Antibody Fv designs against a bacterial 4Fe-4S ferredoxin

Target ferredoxin, whose residues carry no prefix: MAYKITDECISCGACEPECPVHAITEGETKYIIDPSKCVECVGYFDSSKCAEICPVDAPQPDPAHPRKK

Starting Fv, with heavy (H:) and light (L:) chains each numbered sequentially: VH: QVQLVQSGAEVKKPGSSVKVSCKASGGTISRGPISWVRQAPGQGLEWMGWIRLSYRSTNYAQKFQGRVIITADESSNTAYMELNSLKSEDTAVYYCAKYIAVRVIIGGRRRNTMSEIWGQGTMVTVSS VL: DIVLTQTPLSLPVSLGDQASISCRSSQSLLYKGSYYLLHWYLQKPGQSPKLLIYKASERQSGVPDRFSGSGSGTDFTLKISRVEAEDLGVYFCSQGHFTYPITFGAGTKLELK

A model of the two together, with the target as the first chain:
Amino acid sequence: MAYKITDECISCGACEPECPVHAITEGETKYIIDPSKCVECVGYFDSSKCAEICPVDAPQPDPAHPRKK
Amino acid sequence: QVQLVQSGAEVKKPGSSVKVSCKASGGTISRGPISWVRQAPGQGLEWMGWIRLSYRSTNYAQKFQGRVIITADESSNTAYMELNSLKSEDTAVYYCAKYIAVRVIIGGRRRNTMSEIWGQGTMVTVSS
Amino acid sequence: DIVLTQTPLSLPVSLGDQASISCRSSQSLLYKGSYYLLHWYLQKPGQSPKLLIYKASERQSGVPDRFSGSGSGTDFTLKISRVEAEDLGVYFCSQGHFTYPITFGAGTKLELK
């Protein structure tokens, strides 16, 4: 399961310090979530903090890494 | 290009209400907050609040709590700011503003950078 | 509540001068050890404000490189290396991200002497 950061990202960096598993780094065009590390904050917070803090709502659920029941 | 176009100027009496619209084109209001800021003649900028449709939430400056209502309509791509119980000190230009991403070349690399767009402003005059 | 104090309130210049505008915050604007939530705007007469600098030092796309922002903690500076006529107007600093109220300084009017 993972979120991804869409092309709406403004490269503000607000999401990086919010990630409890440190899955977020600055990429060449936008910030990037490592899908192998991301757990959608399950076990840490009630919601995905990267999406909650984002001023443009660029982080979204990644269809390639869906959340399992 | 993303633009924010606001409704026209209004003249209001004390005690009445005003509702200013902010229509986006070339982009959506559904992602990220839309903020409202006012400026009294010859004075500085005063943040009023924002709406964030993705989270169905609003945040209002303490000064305007109880008098301001910020709403939005996704189908018309339009945000609204309503200010009630108008007083003469509410005479101001009211702006909407929004962050967007712009792809640029910096140091030979393509990257997204922040841009902020503002509506043209709506003059609201409160006089008896 | 974060208070932003700008100095000077009025800055008379001649074209070609270097200009320097200060913004002091009542609290540190460093967000989680990562970056500063301090921004700079220019409002030209009869126009809406336009963002120039965000995160203390990042120029918005299309802003000339004669504008530079610097500072840390509570003390921030906007510099214009060579003032042009199109730079005249009122400069505001601001702070905020979507989880906190946005606050503006009172403004600094850059005007011809």
């Amino acid at each position: 399961m993972a979120y991804k950061i869409t092309d709406e990202c403004i490269s503000c960096g607000a999401c990086e310090p919010e990630c409890p598993v440190h899955a977020i780094t600055e990429g060449e065009t936008k910030y990037i979530i490592d899908p192998s590390k991301c757990v959608e904050c399950v076990g840490y917070f009630d919601s995905s903090k990267c999406a909650e803090i984002c001023p443009v709502d660029a982080p979204q659920p990644d269809p390639a890494h869906p959340r399992k029941k | 290009q993303v633009q924010l176009v606001q409704s026209g100027a209004e003249v209001k009496k004390p005690g009445s209400s005003v509702k200013v619209s902010c229509k986006a084109s070339g982009g959506t209001i559904s992602r990220g907050p839309i903020s409202w800021v006012r400026q009294a003649p010859g004075q500085g900028l005063e943040w009023m609040g924002w709406i964030r449709l993705s989270y169905r939430s609003t945040n209002y400056a303490q000064k305007f709590q109880g008098r301001v209502i910020i709403t939005a309509d996704e189908s018309s791509n339009t945000a609204y700011m309503e200010l009630n119980s108008l007083k003469s000190e509410d005479t101001a230009v009211y702006y909407c503003a929004k962050y967007i991403a712009v792809r640029v070349i910096i140091g030979g690399r393509r990257r997204n950078t922040m841009s902020e767009i503002w509506g043209q402003g709506t003059m609201v005059t409160v006089s008896s | 509540d974060i208070v932003l104090t700008q100095t000077p309130l009025s800055l008379p210049v001649s074209l070609g001068d270097q200009a320097s505008i200060s913004c002091r915050s009542s609290q540190s604007l460093l967000y989680k050890g990562s970056y500063y939530l301090l921004h700079w705007y220019l409002q030209k007469p009869g126009q809406s404000p336009k963002l120039l600098i965000y995160k203390a030092s990042e120029r918005q796309s299309g802003v000339p490189d004669r504008f530079s922002g610097s500072g840390s903690g509570t003390d921030f500076t906007l510099k214009i290396s060579r003032v042009e006529a199109e730079d005249l107007g009122v400069y505001f600093c601001s702070q905020g991200h979507f989880t906190y109220p946005i606050t503006f300084g009172a403004g600094t009017k850059l005007e011809l002497k």

The structures and effects on binding described here are computed predictions, not measurements.

Design 1. L:Y35N in CDR-L1 and L:K55Y in CDR-L2 leave the ranking about level, so the starting Fv remains the running best. L:N35 trades ring packing on G13 and A14 for a hydrogen bond to the C12 backbone. L:Y55 still rests on C12 but lacks the lysine's bonds to the S11 and C12 backbone. Gains and losses may cancel.

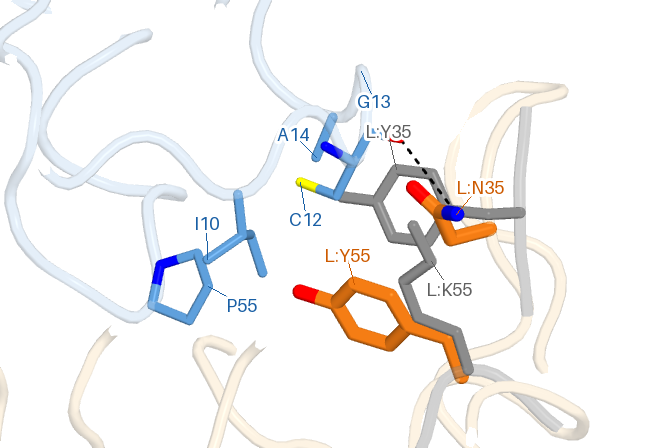
L:K55Y and L:Y35N near C12, G13 and A14, with the old binder overlaid on the new pose; old side chains are gray, new ones orange and target residues blue. Each close-up shows one of several predicted models, with close polar atoms joined by dashes; the description keeps to bonds found in a majority of the models.

Design 2. With H:S30D, H:R52A, H:R111L and framework mutation L:Y54D, the design ranks worse and is dropped. No reliable pose emerges. H:R52 in CDR-H2 had bonded to the backbone of A51, E52 and C54 and paired with D57, while H:R111 in CDR-H3 paired with E26. Removing two positive charges and adding two negative ones probably suits this acidic surface poorly.

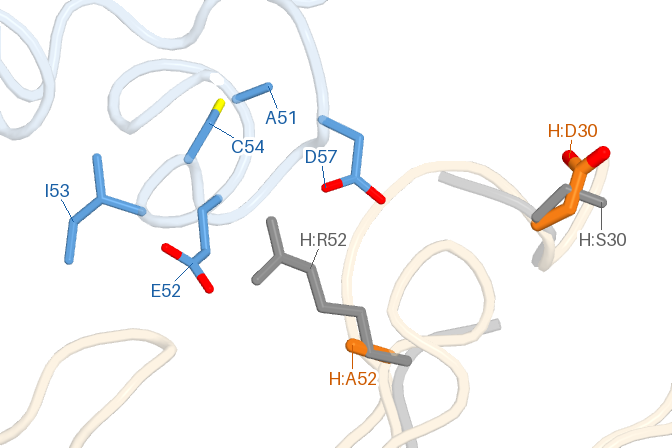
H:R52A and H:S30D, placed on the earlier pose, near A51, E52, C54 and D57.

Design 3. H:R103K in CDR-H3 makes no real difference to the ranking and is not kept. The lysine loses the arginine's packing on T29, while H:R109 picks up a possibly compensating salt bridge to E28.

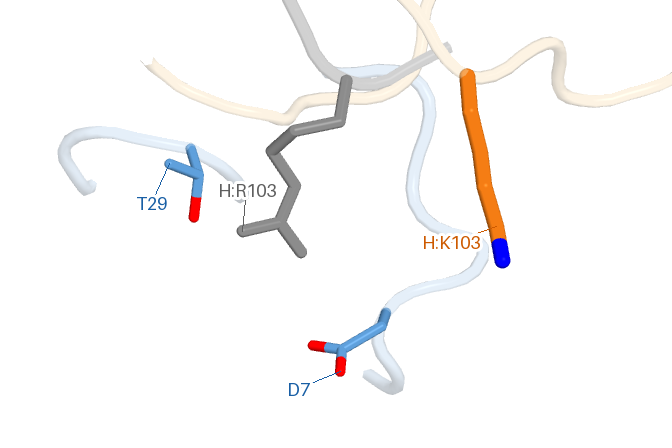
H:R103K with D7 and T29.

Design 4. L:H97M in CDR-L3 ranks about the same, and the running best stands. The histidine lay against I53, whereas methionine lies against I10 and P55, apparently exchanging one nonpolar contact area for another.

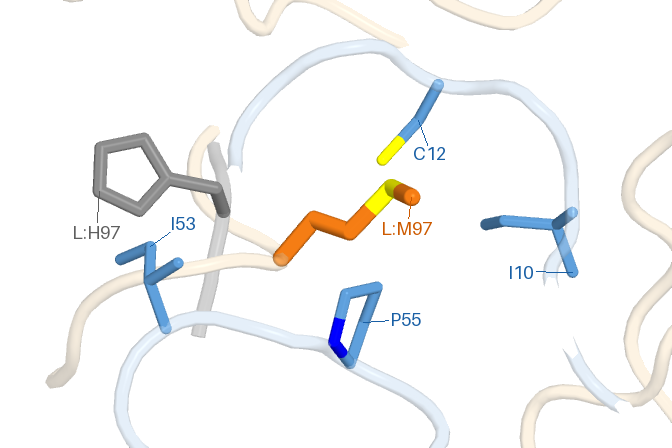
L:H97M among I10, C12, I53 and P55.

Design 5. H:R52F, H:R110K, L:Y31D and L:F98D together rank worse and are discarded. The pose is uncertain, so only the old contacts offer clues. Phenylalanine cannot supply the hydrogen bonds of H:R52. One aspartate replaces the CDR-L1 tyrosine bonded to E18, where it may be repelled, and the other replaces the CDR-L3 ring covering I53, C54 and P55.

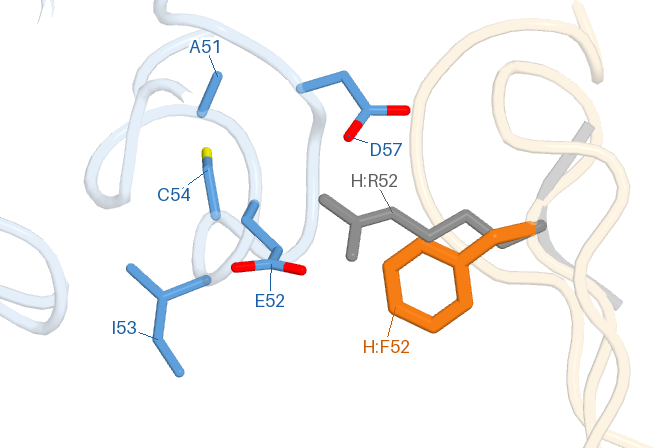
H:R52F, placed on the earlier pose, near A51, E52, C54 and D57.

Design 6. H:T113G in CDR-H3 improves the modelled interface and becomes the running best. Both residues only graze I10, and L:F98 loses its contact with C54, so the contacts do not explain the gain. Glycine may let the loop settle more easily.

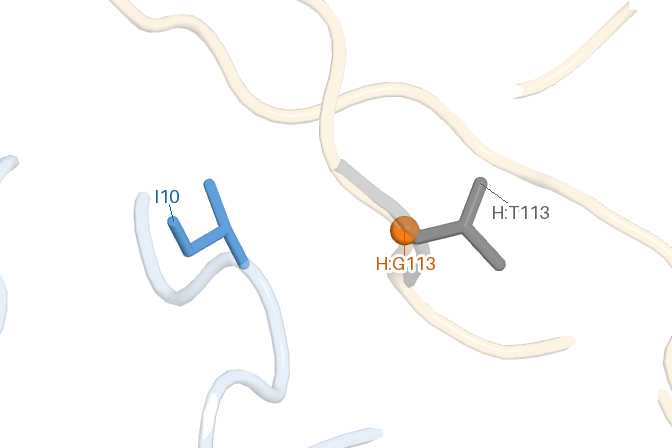
H:T113G beside I10.

Design 7. H:R109K and L:H97N leave the modelled interaction about as strong and are not adopted. Either basic residue at H:109 merely brushes E28. L:N97 keeps the histidine's contact with I53 but not with A14, a loss that seems to matter little.

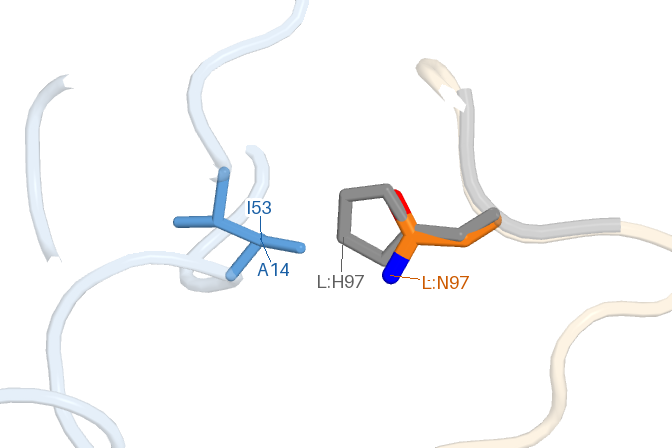
L:H97N with A14 and I53.

Design 8. With H:P33I in CDR-H1 and L:Y35F, the modelled interaction gets stronger, giving a new running best. Unlike proline, isoleucine has a backbone NH, and H:I33 forms a main-chain hydrogen bond with P55 while still packing against it. L:F35 covers both G13 and A14, small residues suited to a flat ring, where the tyrosine in design 6 covered only A14. Either mutation could be responsible.

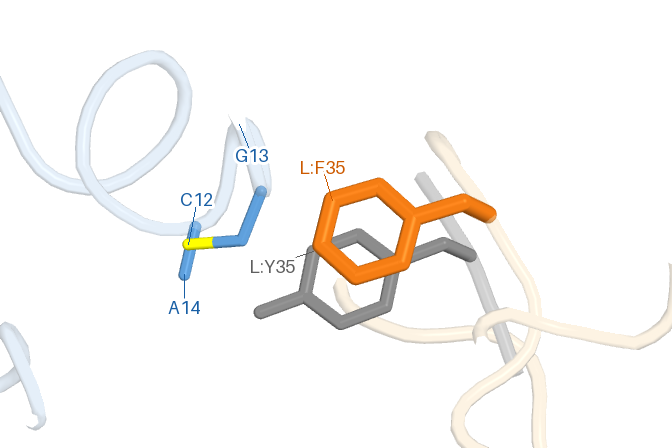
L:Y35F over C12, G13 and A14.

Design 9. The modelled interface deteriorates with H:I100Y and H:G113W in CDR-H3, and both are dropped. Neither large ring makes more than glancing contact with I10. H:A101 shifts from E8 to I10, and L:K55 stops packing on C12, suggesting that the bulk displaces its neighbours.

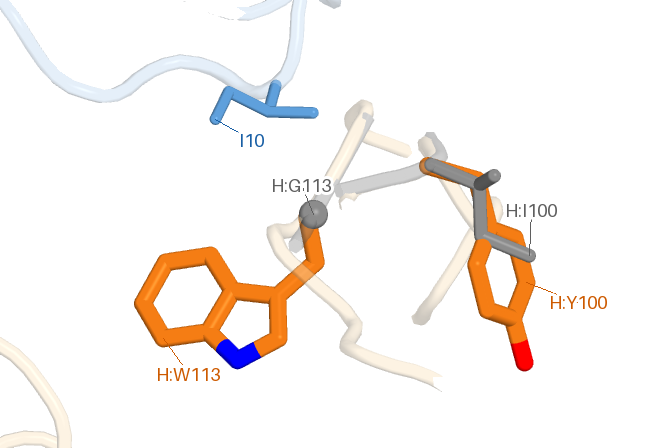
H:I100Y and H:G113W around I10.

Design 10. H:R111G with H:N112G ranks far worse and is rejected. The E26 salt bridge disappears, as do the hydrogen bonds from H:N112 to D7, C9, S11 and T29 and its packing on K30. Both glycines only skim T29. Even the bonds made by the loop's main chain are lost, so it may have become too flexible to hold its place.

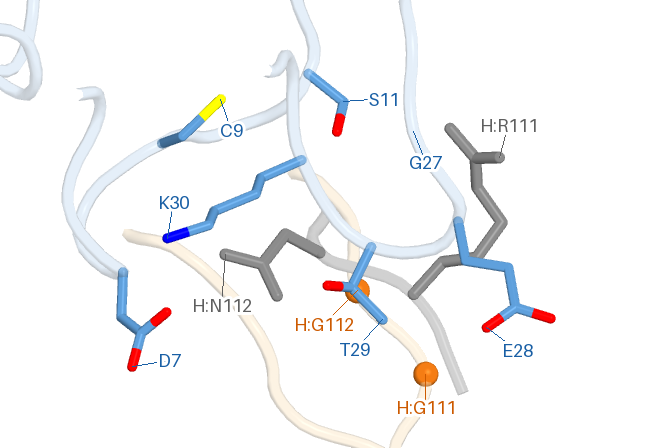
H:N112G and H:R111G facing D7, C9, S11, T29 and K30.

Design 11. H:G32Y in CDR-H1 weakens the modelled interaction and is not kept. The tyrosine packs on V56, but the glycine's backbone hydrogen bond to D57 is gone. That close approach probably leaves little room for a side chain.

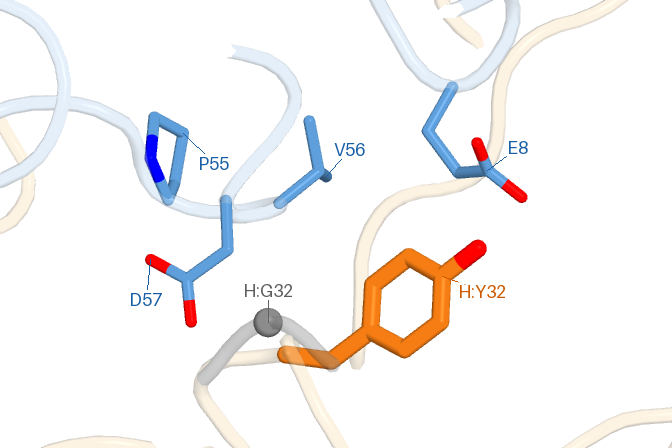
H:G32Y near V56 and D57.

Design 12. L:T99I in CDR-L3 ranks level with the running best, which stays. Isoleucine packs against I53, which threonine hardly reached, but this hydrophobic match brings no evident benefit.

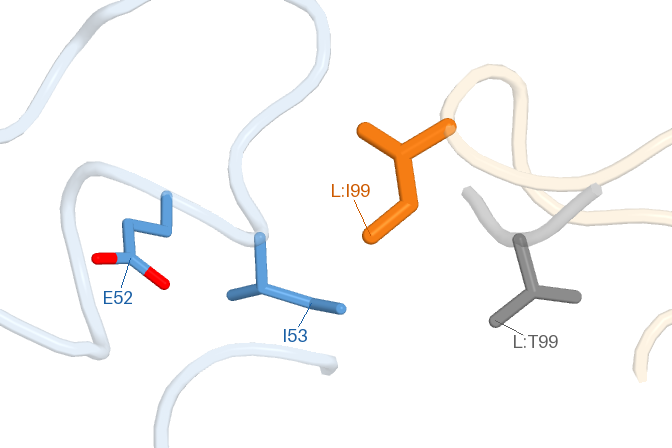
L:T99I next to E52 and I53.

Design 13. Combining H:S54N, H:R109Y, H:M114I and L:F35V gives a worse rank, and the set is discarded. H:N54 in CDR-H2 loses the serine's hydrogen bond to D57, H:Y109 loses the arginine's salt bridge to E28, and the short L:V35 no longer covers G13 and A14. H:I114 packs on I10 as methionine did, making the other three likelier causes.

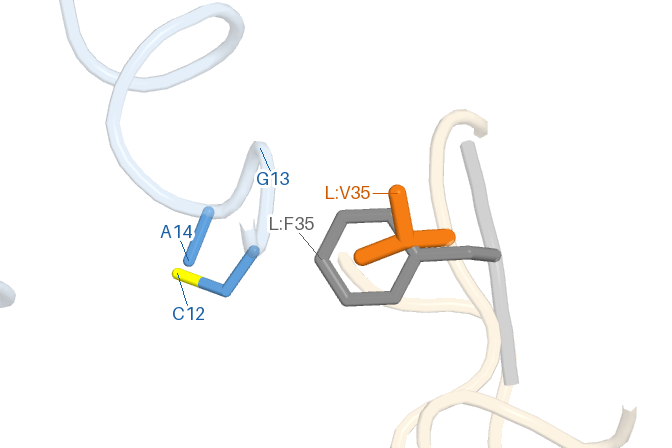
L:F35V by C12, G13 and A14.

Design 14. H:I34V, H:Y55R, H:A101S and L:H97M improve the modelled interface, and all enter the running best. H:R55 in CDR-H2 packs on E52 and bonds to its backbone, where the tyrosine only grazed A51. H:S101 in CDR-H3 keeps the alanine's contact with E8, and with its hydroxyl adds bonds to the D7 and C9 backbone. L:M97 settles against C12, and H:R103 gains a salt bridge to D7. Neither residue at H:34 makes steady contact. The new polar bonds are a plausible cause, since L:H97M alone was neutral in design 4.

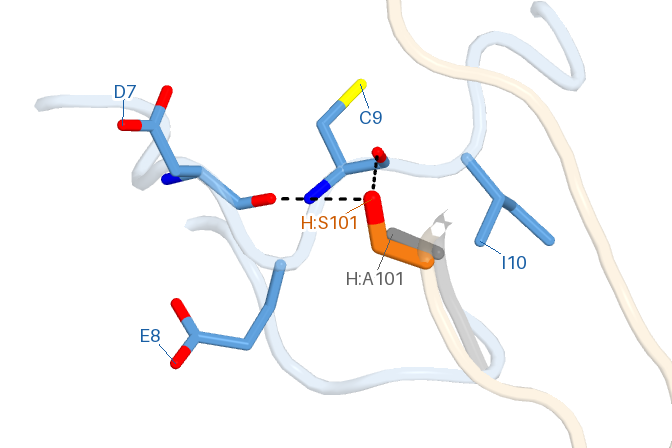
H:A101S with D7, E8, C9 and I10.

Design 15. H:S101K barely moves the ranking, so serine stays. Lysine keeps the D7 backbone bond and E8 packing and adds a salt bridge to D7. The C9 bond and the salt bridge from H:R31 to E8 are lost, perhaps offsetting the gain.

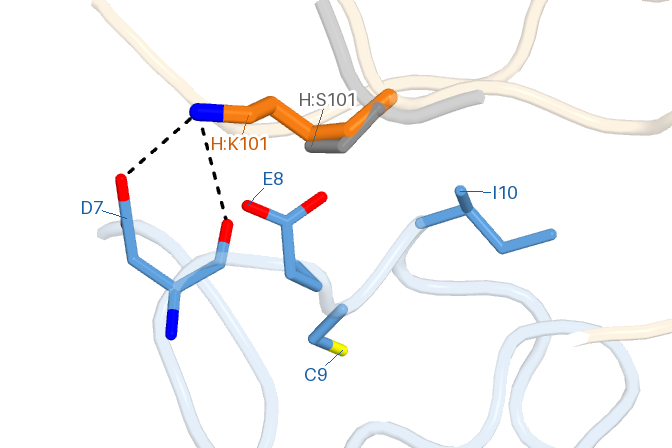
H:S101K with D7, E8 and C9.

Design 16. Under H:I33P, H:R110L, L:M97L and L:F98Y, the modelled interface deteriorates, and none is retained. Proline gives up the main-chain bond to P55 and most of the packing there, the reverse of design 8. In CDR-L3, L:L97 contacts P55 instead of C12, and L:Y98 contacts C12 instead of I53. H:110 stays marginal, but the H:R103 salt bridge to D7 is lost. Blame cannot be assigned to one mutation.

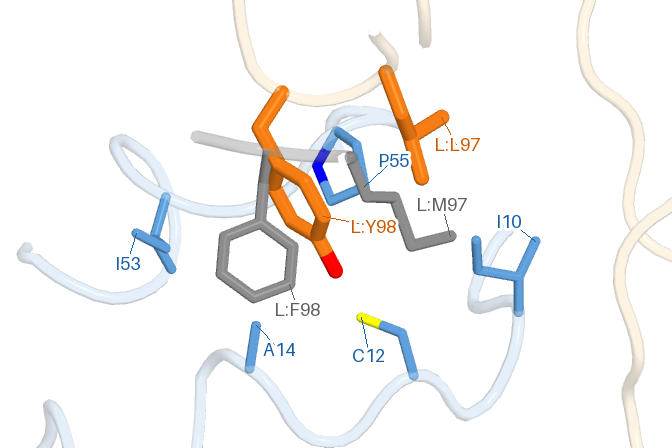
L:F98Y and L:M97L among C12, A14, I53 and P55.

Design 17. H:G32P, H:R109H, H:R111M and L:F35Y rank far worse, leaving the running best unchanged. No dependable pose is predicted. Proline lacks the backbone NH that glycine presumably offers D57, and methionine cannot replace the salt bridge to E26. These look more damaging than changing H:R109, which had no steady contact, or restoring the original tyrosine over G13 and A14.

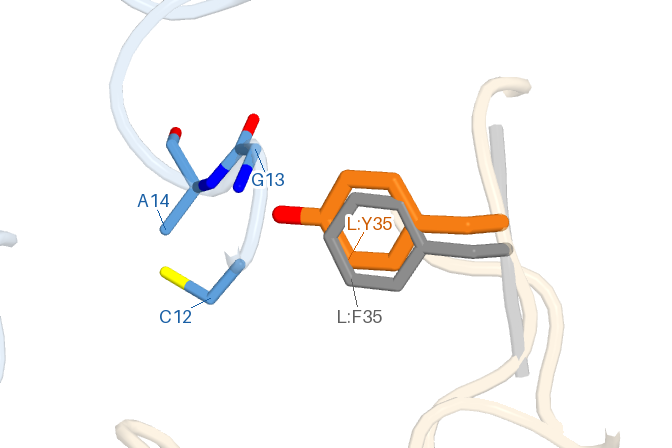
L:F35Y near C12, G13 and A14.

Design 18. H:N112R leaves the modelled interaction essentially unchanged and is not adopted. Arginine retains the hydrogen bonds to D7, S11 and T29 and the packing on K30, although the C9 bond and the H:R103 salt bridge go. Compared with design 10, this suggests that holding the loop in place matters more than asparagine itself.

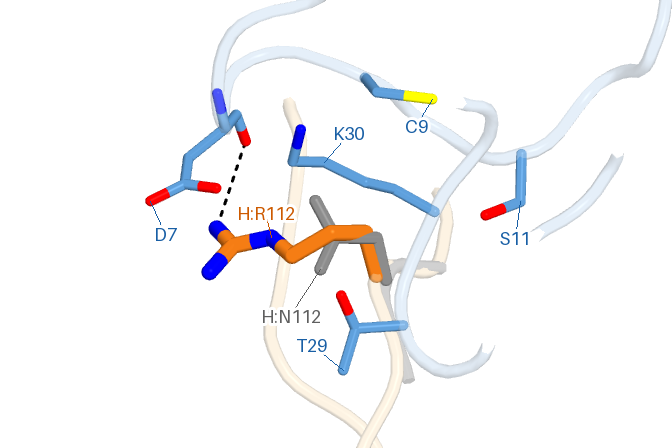
H:N112R with D7, C9, S11, T29 and K30.

The best overall is design 14, which carries H:P33I, H:I34V, H:Y55R, H:A101S, H:T113G, L:Y35F and L:H97M. It ranks far better than the start, with moderate confidence in its predicted interface.

Final sequence: VH: QVQLVQSGAEVKKPGSSVKVSCKASGGTISRGIVSWVRQAPGQGLEWMGWIRLSRRSTNYAQKFQGRVIITADESSNTAYMELNSLKSEDTAVYYCAKYISVRVIIGGRRRNGMSEIWGQGTMVTVSS VL: DIVLTQTPLSLPVSLGDQASISCRSSQSLLYKGSFYLLHWYLQKPGQSPKLLIYKASERQSGVPDRFSGSGSGTDFTLKISRVEAEDLGVYFCSQGMFTYPITFGAGTKLELK

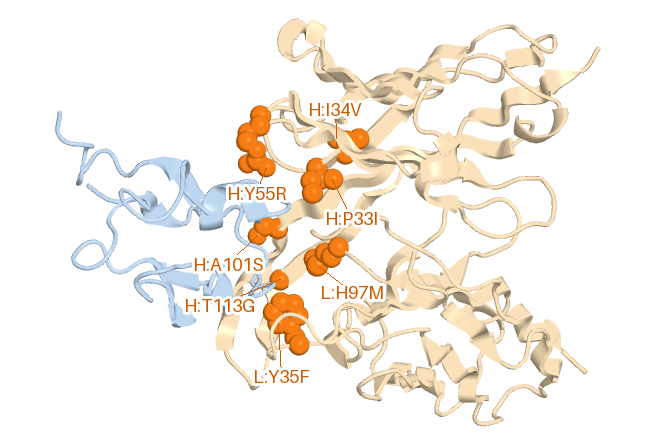
The final complex, with the target pale blue, the binder pale orange and side chains that differ from the start as orange spheres.

The predictions favor a binder that meets this target's acidic residues with positive charge: H:R31 at E8, H:R103 at D7, H:R111 at E26 and L:K32 at E18. They also favor hydrogen bonds to exposed target backbone, from H:S101 and H:N112 around D7 and C9, H:R52 and H:R55 around E52, and the main chain of H:I33 at P55. Lysine at H:101 and arginine at H:112 are tolerated without gain. D57 is served by H:G32 and the small hydroxyl side chain of H:S54.

Nonpolar contacts complete the site, with H:M114 on I10, L:F35 over G13 and A14, and L:F98 on I53 and P55. Glycine is the favored residue among those tried at H:32 and H:113, while L:97 and L:99 are more permissive.

The changes to avoid, mostly inferred from combined mutations, are bulk at H:32 or H:113, proline at H:32 or H:33, loss of H:R52 or H:R111, paired glycines at H:111 and H:112, and new aspartates facing the acidic or nonpolar patches.